# A nanobody against a HypC/HybG/HupF family chaperone

The surface covered by the binder combined one face of a helix near the target's C terminus with its N-terminal segment and neighbouring strands. It was largely nonpolar, with acidic residues along the helix. The target was a bacterial hydrogenase formation chaperone of the HypC/HybG/HupF family, and the binder a 118-residue nanobody.

Target sequence: MCLAIPSKIVALKEGIATIDVHGVRRDVSILLLPEDVSVGDYVLVHAGFAIQKIDKEAGDDAMRLINEIIEMDELKE

Starting nanobody: QVQLVESGGGLVQPGGSLRLSCVDSRSISGLFVTNWYRQAPGKERELVAALTVTGSTNYADSVKGRFTISRDNAKNTVYLQMRDLKPEDTAVYYCNLGLESLPGVGPWGQGTQVTVSS

This is the structural model for those sequences.
Amino acid sequence: MCLAIPSKIVALKEGIATIDVHGVRRDVSILLLPEDVSVGDYVLVHAGFAIQKIDKEAGDDAMRLINEIIEMDELKE
Amino acid sequence: QVQLVESGGGLVQPGGSLRLSCVDSRSISGLFVTNWYRQAPGKERELVAALTVTGSTNYADSVKGRFTISRDNAKNTVYLQMRDLKPEDTAVYYCNLGLESLPGVGPWGQGTQVTVSS
């Protein structure tokens, strides 16, 4: 698991986002973000916090690469 | 997909300097760990330097104090500044994108040759 990783927001409630990376979900705080976010947005997550909003094109590209890296590692068992 | 292109290699004398560059085709390298590896003939590829998403750096003991990894966000380029080069630094240098927990797993560039010869 990476300490800082792009993630997709799948749910929001009261300053907490549920984020998804390759099917694994967890809750992180969005209190450090300088701008509003919505479900479907991408964020960079570090140490339990979303620290940066990622634009859609970069987020799509980043998630594709993350999925490839994780899948490659899973095959190496 | 994401492609990495290294440049800046060449032939230098011992004590010389080179700056290697790594550019990614999708301009997303700032969201990943960027690593520099090197591979000398007949040897395994070894990690030389890493730059994390949050800006932390890590270096192999053999290059500490001589090499510096950095990123220019305006150019979407990661650099490896090499100073006081020695013959044992001769290798093909590769940049690589990875995750902090999975170094060396992601995409690699084609490599750039560095030759240090008296």

All structures and outcomes described here were predicted by modelling, and none was measured in the laboratory. Numbering runs sequentially along each chain, without an antibody scheme. Each round altered the nanobody and was compared with the best design so far, the incumbent.

## Round 1: Leu31Asp and Glu100Asp

In the starting design, Leu31 of CDR1 rested against the target's Pro6 and Ile54, while Glu100 of CDR3 touched its Leu3. Both became aspartate. The calculation strongly disfavored the pair and found no reliable binding mode. A carboxylate probably suited the nonpolar patch at position 31 poorly, although the two changes could not be separated.

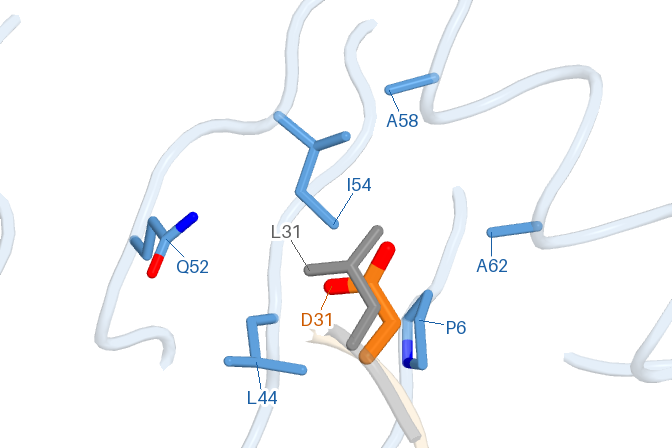
Leu31Asp overlaid on the earlier pose near target Pro6 and Ile54, with the old side chain gray, the new one orange and target residues blue. Throughout, dashed lines are the polar contacts of just the one model drawn; the discussion ignores those that don't recur across predictions.

## Round 2: Arg26Phe and Leu31Arg

Phenylalanine replaced CDR1 Arg26, which formed a salt bridge with target Asp61, and arginine replaced Leu31 beside target Pro6 and Ile54. Computed binding fell sharply, and the complex could not be modelled with confidence. Losing the ion pair, bringing charge into a nonpolar contact, or both may have been responsible.

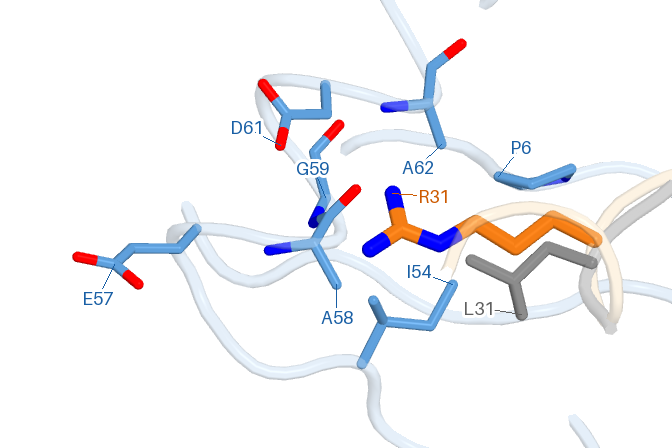
Leu31Arg overlaid on the earlier pose, with target Pro6, Ile54 and Asp61.

## Round 3: Leu99Glu

CDR3 Leu99, which lay against Ile69 of the target helix, became glutamate. This was predicted to be very harmful, leaving no dependable pose. The likely cause was the cost of stripping water from a carboxylate beside a hydrocarbon side chain that offered nothing in return.

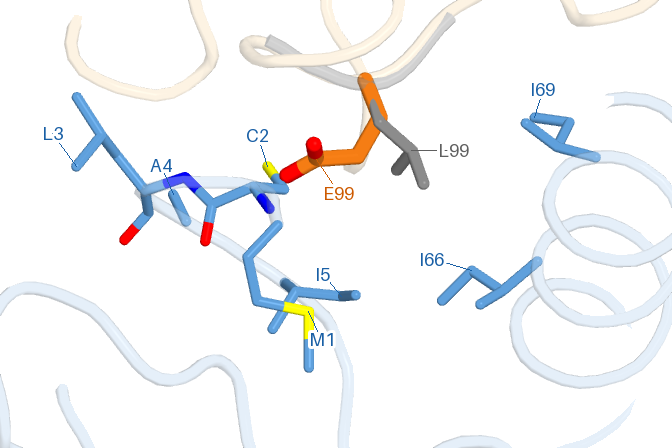
Leu99Glu overlaid on the earlier pose, with target Ile5, Ile66 and Ile69.

## Round 4: Glu100Pro

Proline was substituted for Glu100, which touched target Leu3. The predicted effect was negative. Pro100 kept that contact and Leu99 reached target Ile70, but Arg26 no longer lay closely against target Asp61. Proline's restricted backbone may have shifted CDR3 and, with it, the seating of the binder.

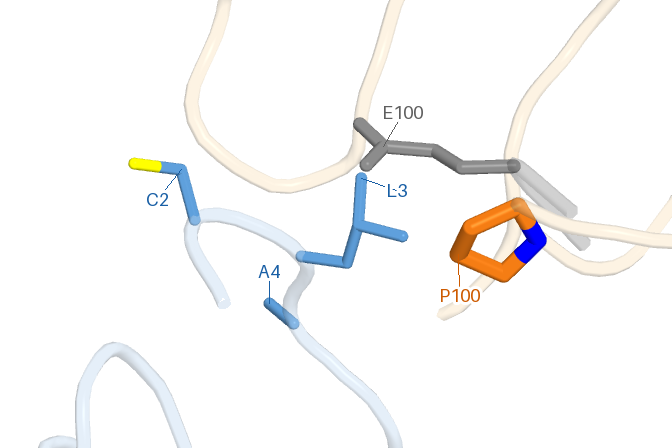
Glu100Pro beside target Cys2, Leu3 and Ala4.

## Round 5: Val105Leu

CDR3 Val105, in contact with target Ile69 and Met72, was lengthened to leucine. Computed binding went up, and the variant became the incumbent. Leu105 met target Met72 and Asp73, suggesting that a longer nonpolar side chain fitted better farther along the helix.

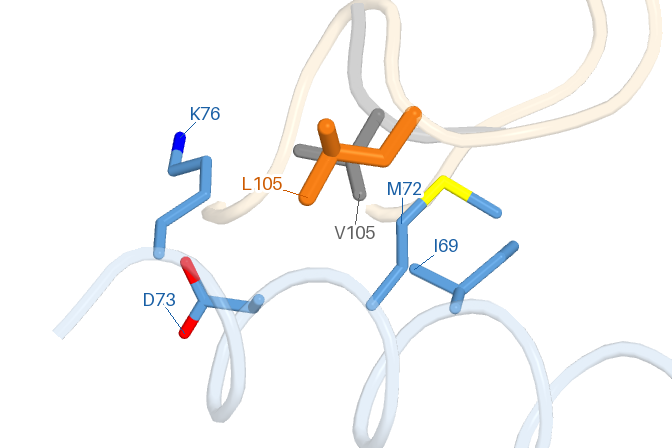
Val105Leu with target Ile69, Met72, Asp73 and Lys76.

## Round 6: Leu31Arg, Leu99Asn and Leu105Thr

Three leucines gave way to polar or charged residues: Leu31 beside target Pro6 and Ile54, Leu99 now on Ile66 and Ile69, and Leu105 on Met72 and Asp73. The predicted effect was strongly negative, with no credible pose. Removing so much hydrophobic surface was a plausible cause, though no single change could be blamed.

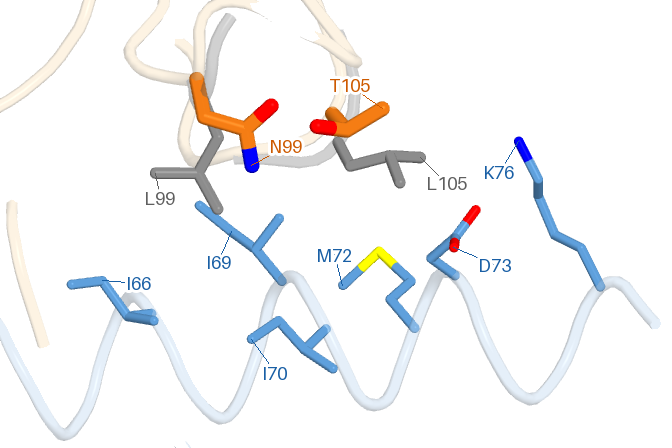
Leu99Asn and Leu105Thr overlaid on the earlier pose, with target Ile66, Ile69, Met72 and Asp73.

## Round 7: Asn58Tyr and Leu105Lys

CDR2 Asn58, which had no consistent target contact, became tyrosine, and Leu105, on target Met72 and Asp73, became lysine. The calculation disfavored the combination. Tyr58 also made no lasting contact. Lys105 formed a salt bridge with target Asp73 but approached target Lys76, so repulsion and lost packing may have outweighed the ion pair.

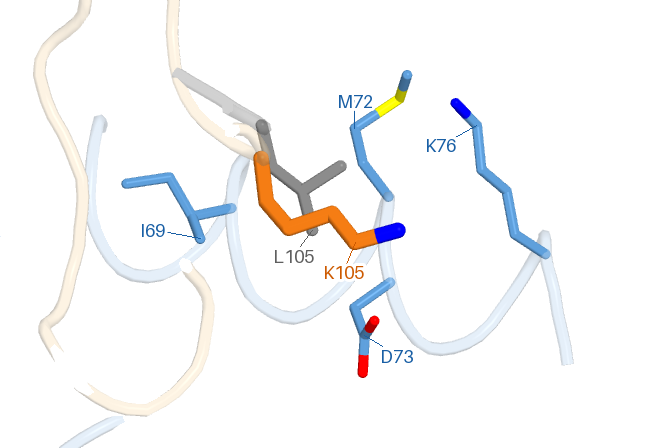
Leu105Lys with target Met72, Asp73 and Lys76.

## Round 8: Gly98Arg

Arginine replaced CDR3 Gly98, which only grazed target Ile69. Computed binding went down. Arg98 found no stable partner, and the surrounding contacts rearranged. Ile28 and Leu97 gained target Leu65 and Leu99 gained Ile5, but Leu99 and Leu102 both left Ile69, and Leu102 also left Asp73. The added bulk probably displaced the loop.

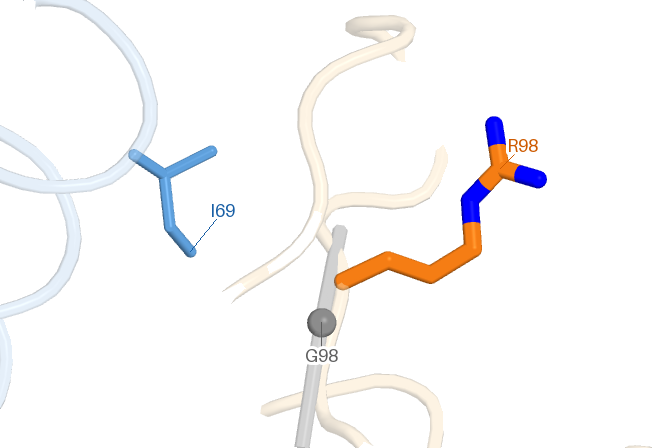
Gly98Arg near target Ile69.

## Round 9: Ile28Val and Leu105Val

CDR1 Ile28, against target Ala58 and Asp61, and Leu105, against Met72 and Asp73, were both shortened to valine. Together they were predicted to be very harmful. Val28 lost Ala58, while Val105 returned to Ile69 and Met72. Reversing round 5 presumably explained part of the decline, and its size suggested that shortening Ile28 also contributed.

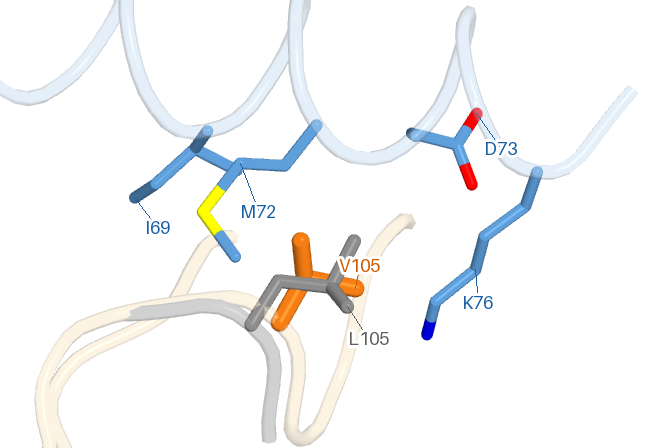
Leu105Val with target Ile69, Met72 and Asp73.

## Round 10: Phe32Trp

CDR1 Phe32, nestled among target Ala62, Leu65 and Ile66, was enlarged to tryptophan. The calculation strongly disfavored this and could not place the binder reliably. Because the residue remained aromatic, the likeliest explanation was an indole too large for the space.

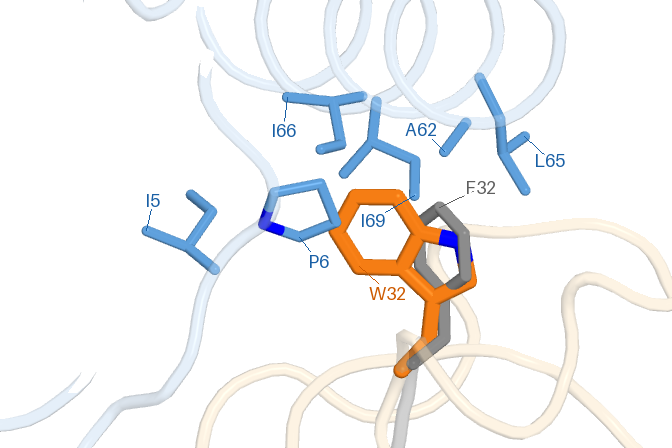
Phe32Trp overlaid on the earlier pose, with target Ala62, Leu65 and Ile66.

## Round 11: Gly98Phe

Gly98, at the edge of target Ile69, was changed to phenylalanine. Computed binding dropped steeply, and no convincing pose emerged. Since charged and aromatic replacements had both fared badly, this position probably needed glycine's small size or backbone freedom.

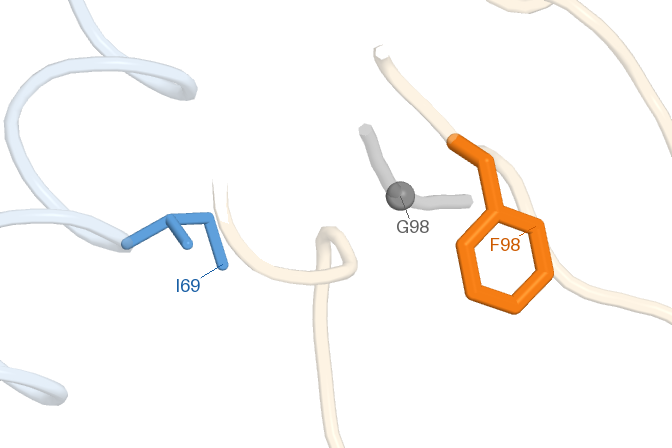
Gly98Phe near target Ile69.

## Round 12: Ser29Ile and Val53Pro

CDR1 Ser29, without a regular target contact, became isoleucine, and CDR2 Val53, on target Ala4 and Leu44, became proline. The pair was predicted to be helpful and was carried forward. Pro53 kept both contacts, Ile29 made no persistent one, and Leu99 gained target Ile5. A better loop conformation was possible, but neither change was tried alone.

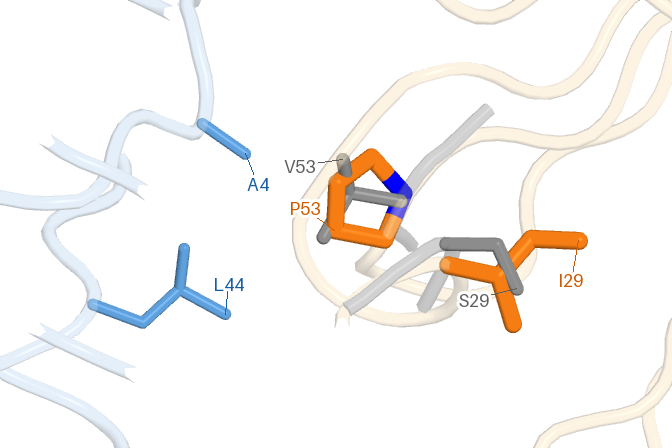
Val53Pro and Ser29Ile, with target Ala4 and Leu44.

## Round 13: Gly30Ser, Val33Thr and Pro107Thr

Two CDR1 residues lacking consistent target contacts, Gly30 and Val33, became serine and threonine, and CDR3 Pro107, on target Leu65, became threonine. The calculation favored this variant, making it the incumbent. Thr107 retained Leu65, while Ser30 and Thr33 still had no steady partner. Phe32 gained target Pro6 and Leu97 gained Leu65, although Leu99 lost Ile66. The benefit may have been indirect and could not be assigned to one change.

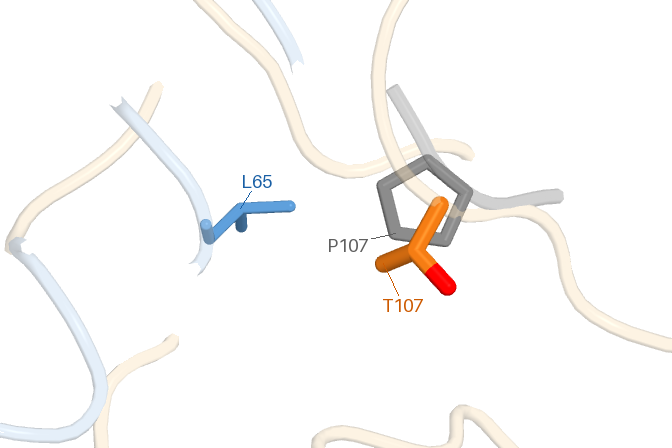
Pro107Thr beside target Leu65.

## Round 14: Leu31Gln, Phe32Asp and Ser101Trp

Glutamine replaced Leu31, now on target Ile54 alone, and aspartate replaced Phe32, on Pro6, Ala62, Leu65 and Ile66. CDR3 Ser101, which brushed target Leu3, became tryptophan. The predicted effect was severely negative, and the binding mode became uncertain. Charge in place of the well-packed phenyl ring was an obvious suspect, but the other changes may have contributed.

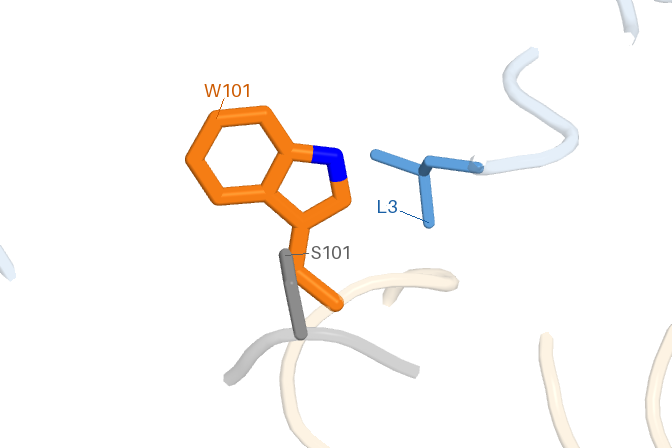
Ser101Trp overlaid on the earlier pose beside target Leu3.

## Round 15: Thr54Asp

CDR2 Thr54, which leaned on target His46, became aspartate. Computed binding went down markedly. Asp54 scarcely reached the histidine, and a new salt bridge between Arg26 and target Glu57 did not compensate. Threonine's methyl group probably supplied packing that a carboxylate could not.

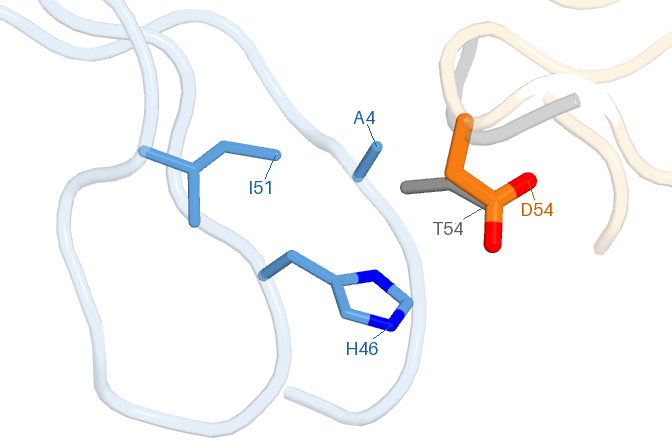
Thr54Asp with target Ala4, His46 and Ile51.

## Round 16: Phe32Leu and Leu99Phe

Phe32, on target Pro6, Ala62, Leu65 and Ile66, became leucine, while Leu99, on Ile5 and Ile69, became phenylalanine. The exchange was predicted to be harmful. Phe99 added target Leu3 and Ile66, and Ile28 gained Ala62, but Leu32 held only Leu65 and Leu102 lost Ile69. Wider contact at position 99 apparently did not make up for these losses.

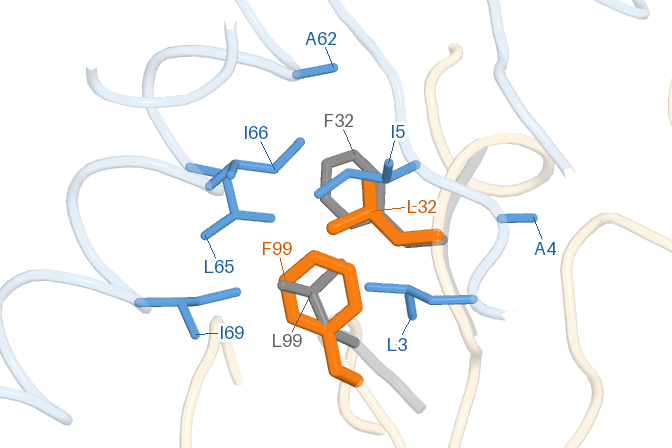
Leu99Phe and Phe32Leu, with target Leu3, Ile5, Leu65, Ile66 and Ile69.

## The resulting design

The best design was the incumbent from round 13, carrying Ser29Ile, Gly30Ser, Val33Thr, Val53Pro, Val105Leu and Pro107Thr. Its interface was modelled with confidence, and its predicted binding was far better than that of the starting nanobody.

Final nanobody: QVQLVESGGGLVQPGGSLRLSCVDSRSIISLFTTNWYRQAPGKERELVAALTPTGSTNYADSVKGRFTISRDNAKNTVYLQMRDLKPEDTAVYYCNLGLESLPGLGTWGQGTQVTVSS

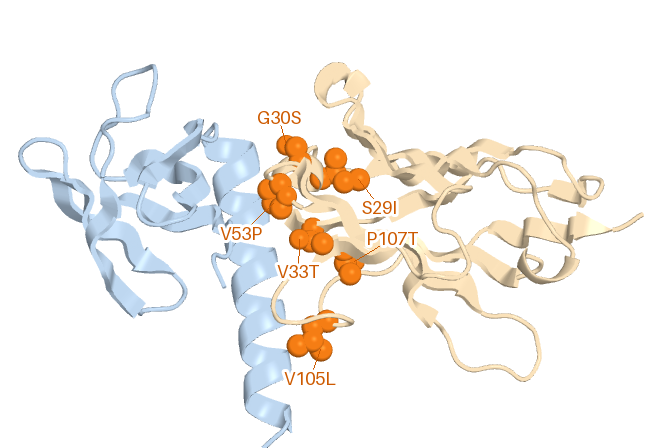
The final complex, with the target pale blue, the binder pale orange and side chains differing from the start as orange spheres.

## What the target wants from a binder

The predictions favored close-fitting nonpolar side chains along the target helix. Phenylalanine suited binder position 32, among target Pro6, Ala62, Leu65 and Ile66. Leucines at 99, 102 and 105 surrounded target Ile69, with the latter two reaching Asp73, while Leu97 and Thr107 covered Leu65. Of these leucines, only 99 and 105 were varied.

Around this core, the favored design kept Ile28 on target Ala58 and Asp61, Leu31 on Ile54, Pro53 on Ala4 and Thr54 on His46. Arg26 supplied a salt bridge to target Asp61.

The calculations argued against acidic residues at binder positions 54 and 99, tryptophan at 32, bulky replacements for Gly98 and proline at 100. Polar or charged residues at 31 and 105, and smaller ones at 28 and 32, were also disfavored, though only in combination with other changes. New salt bridges did not rescue variants that gave up nonpolar packing.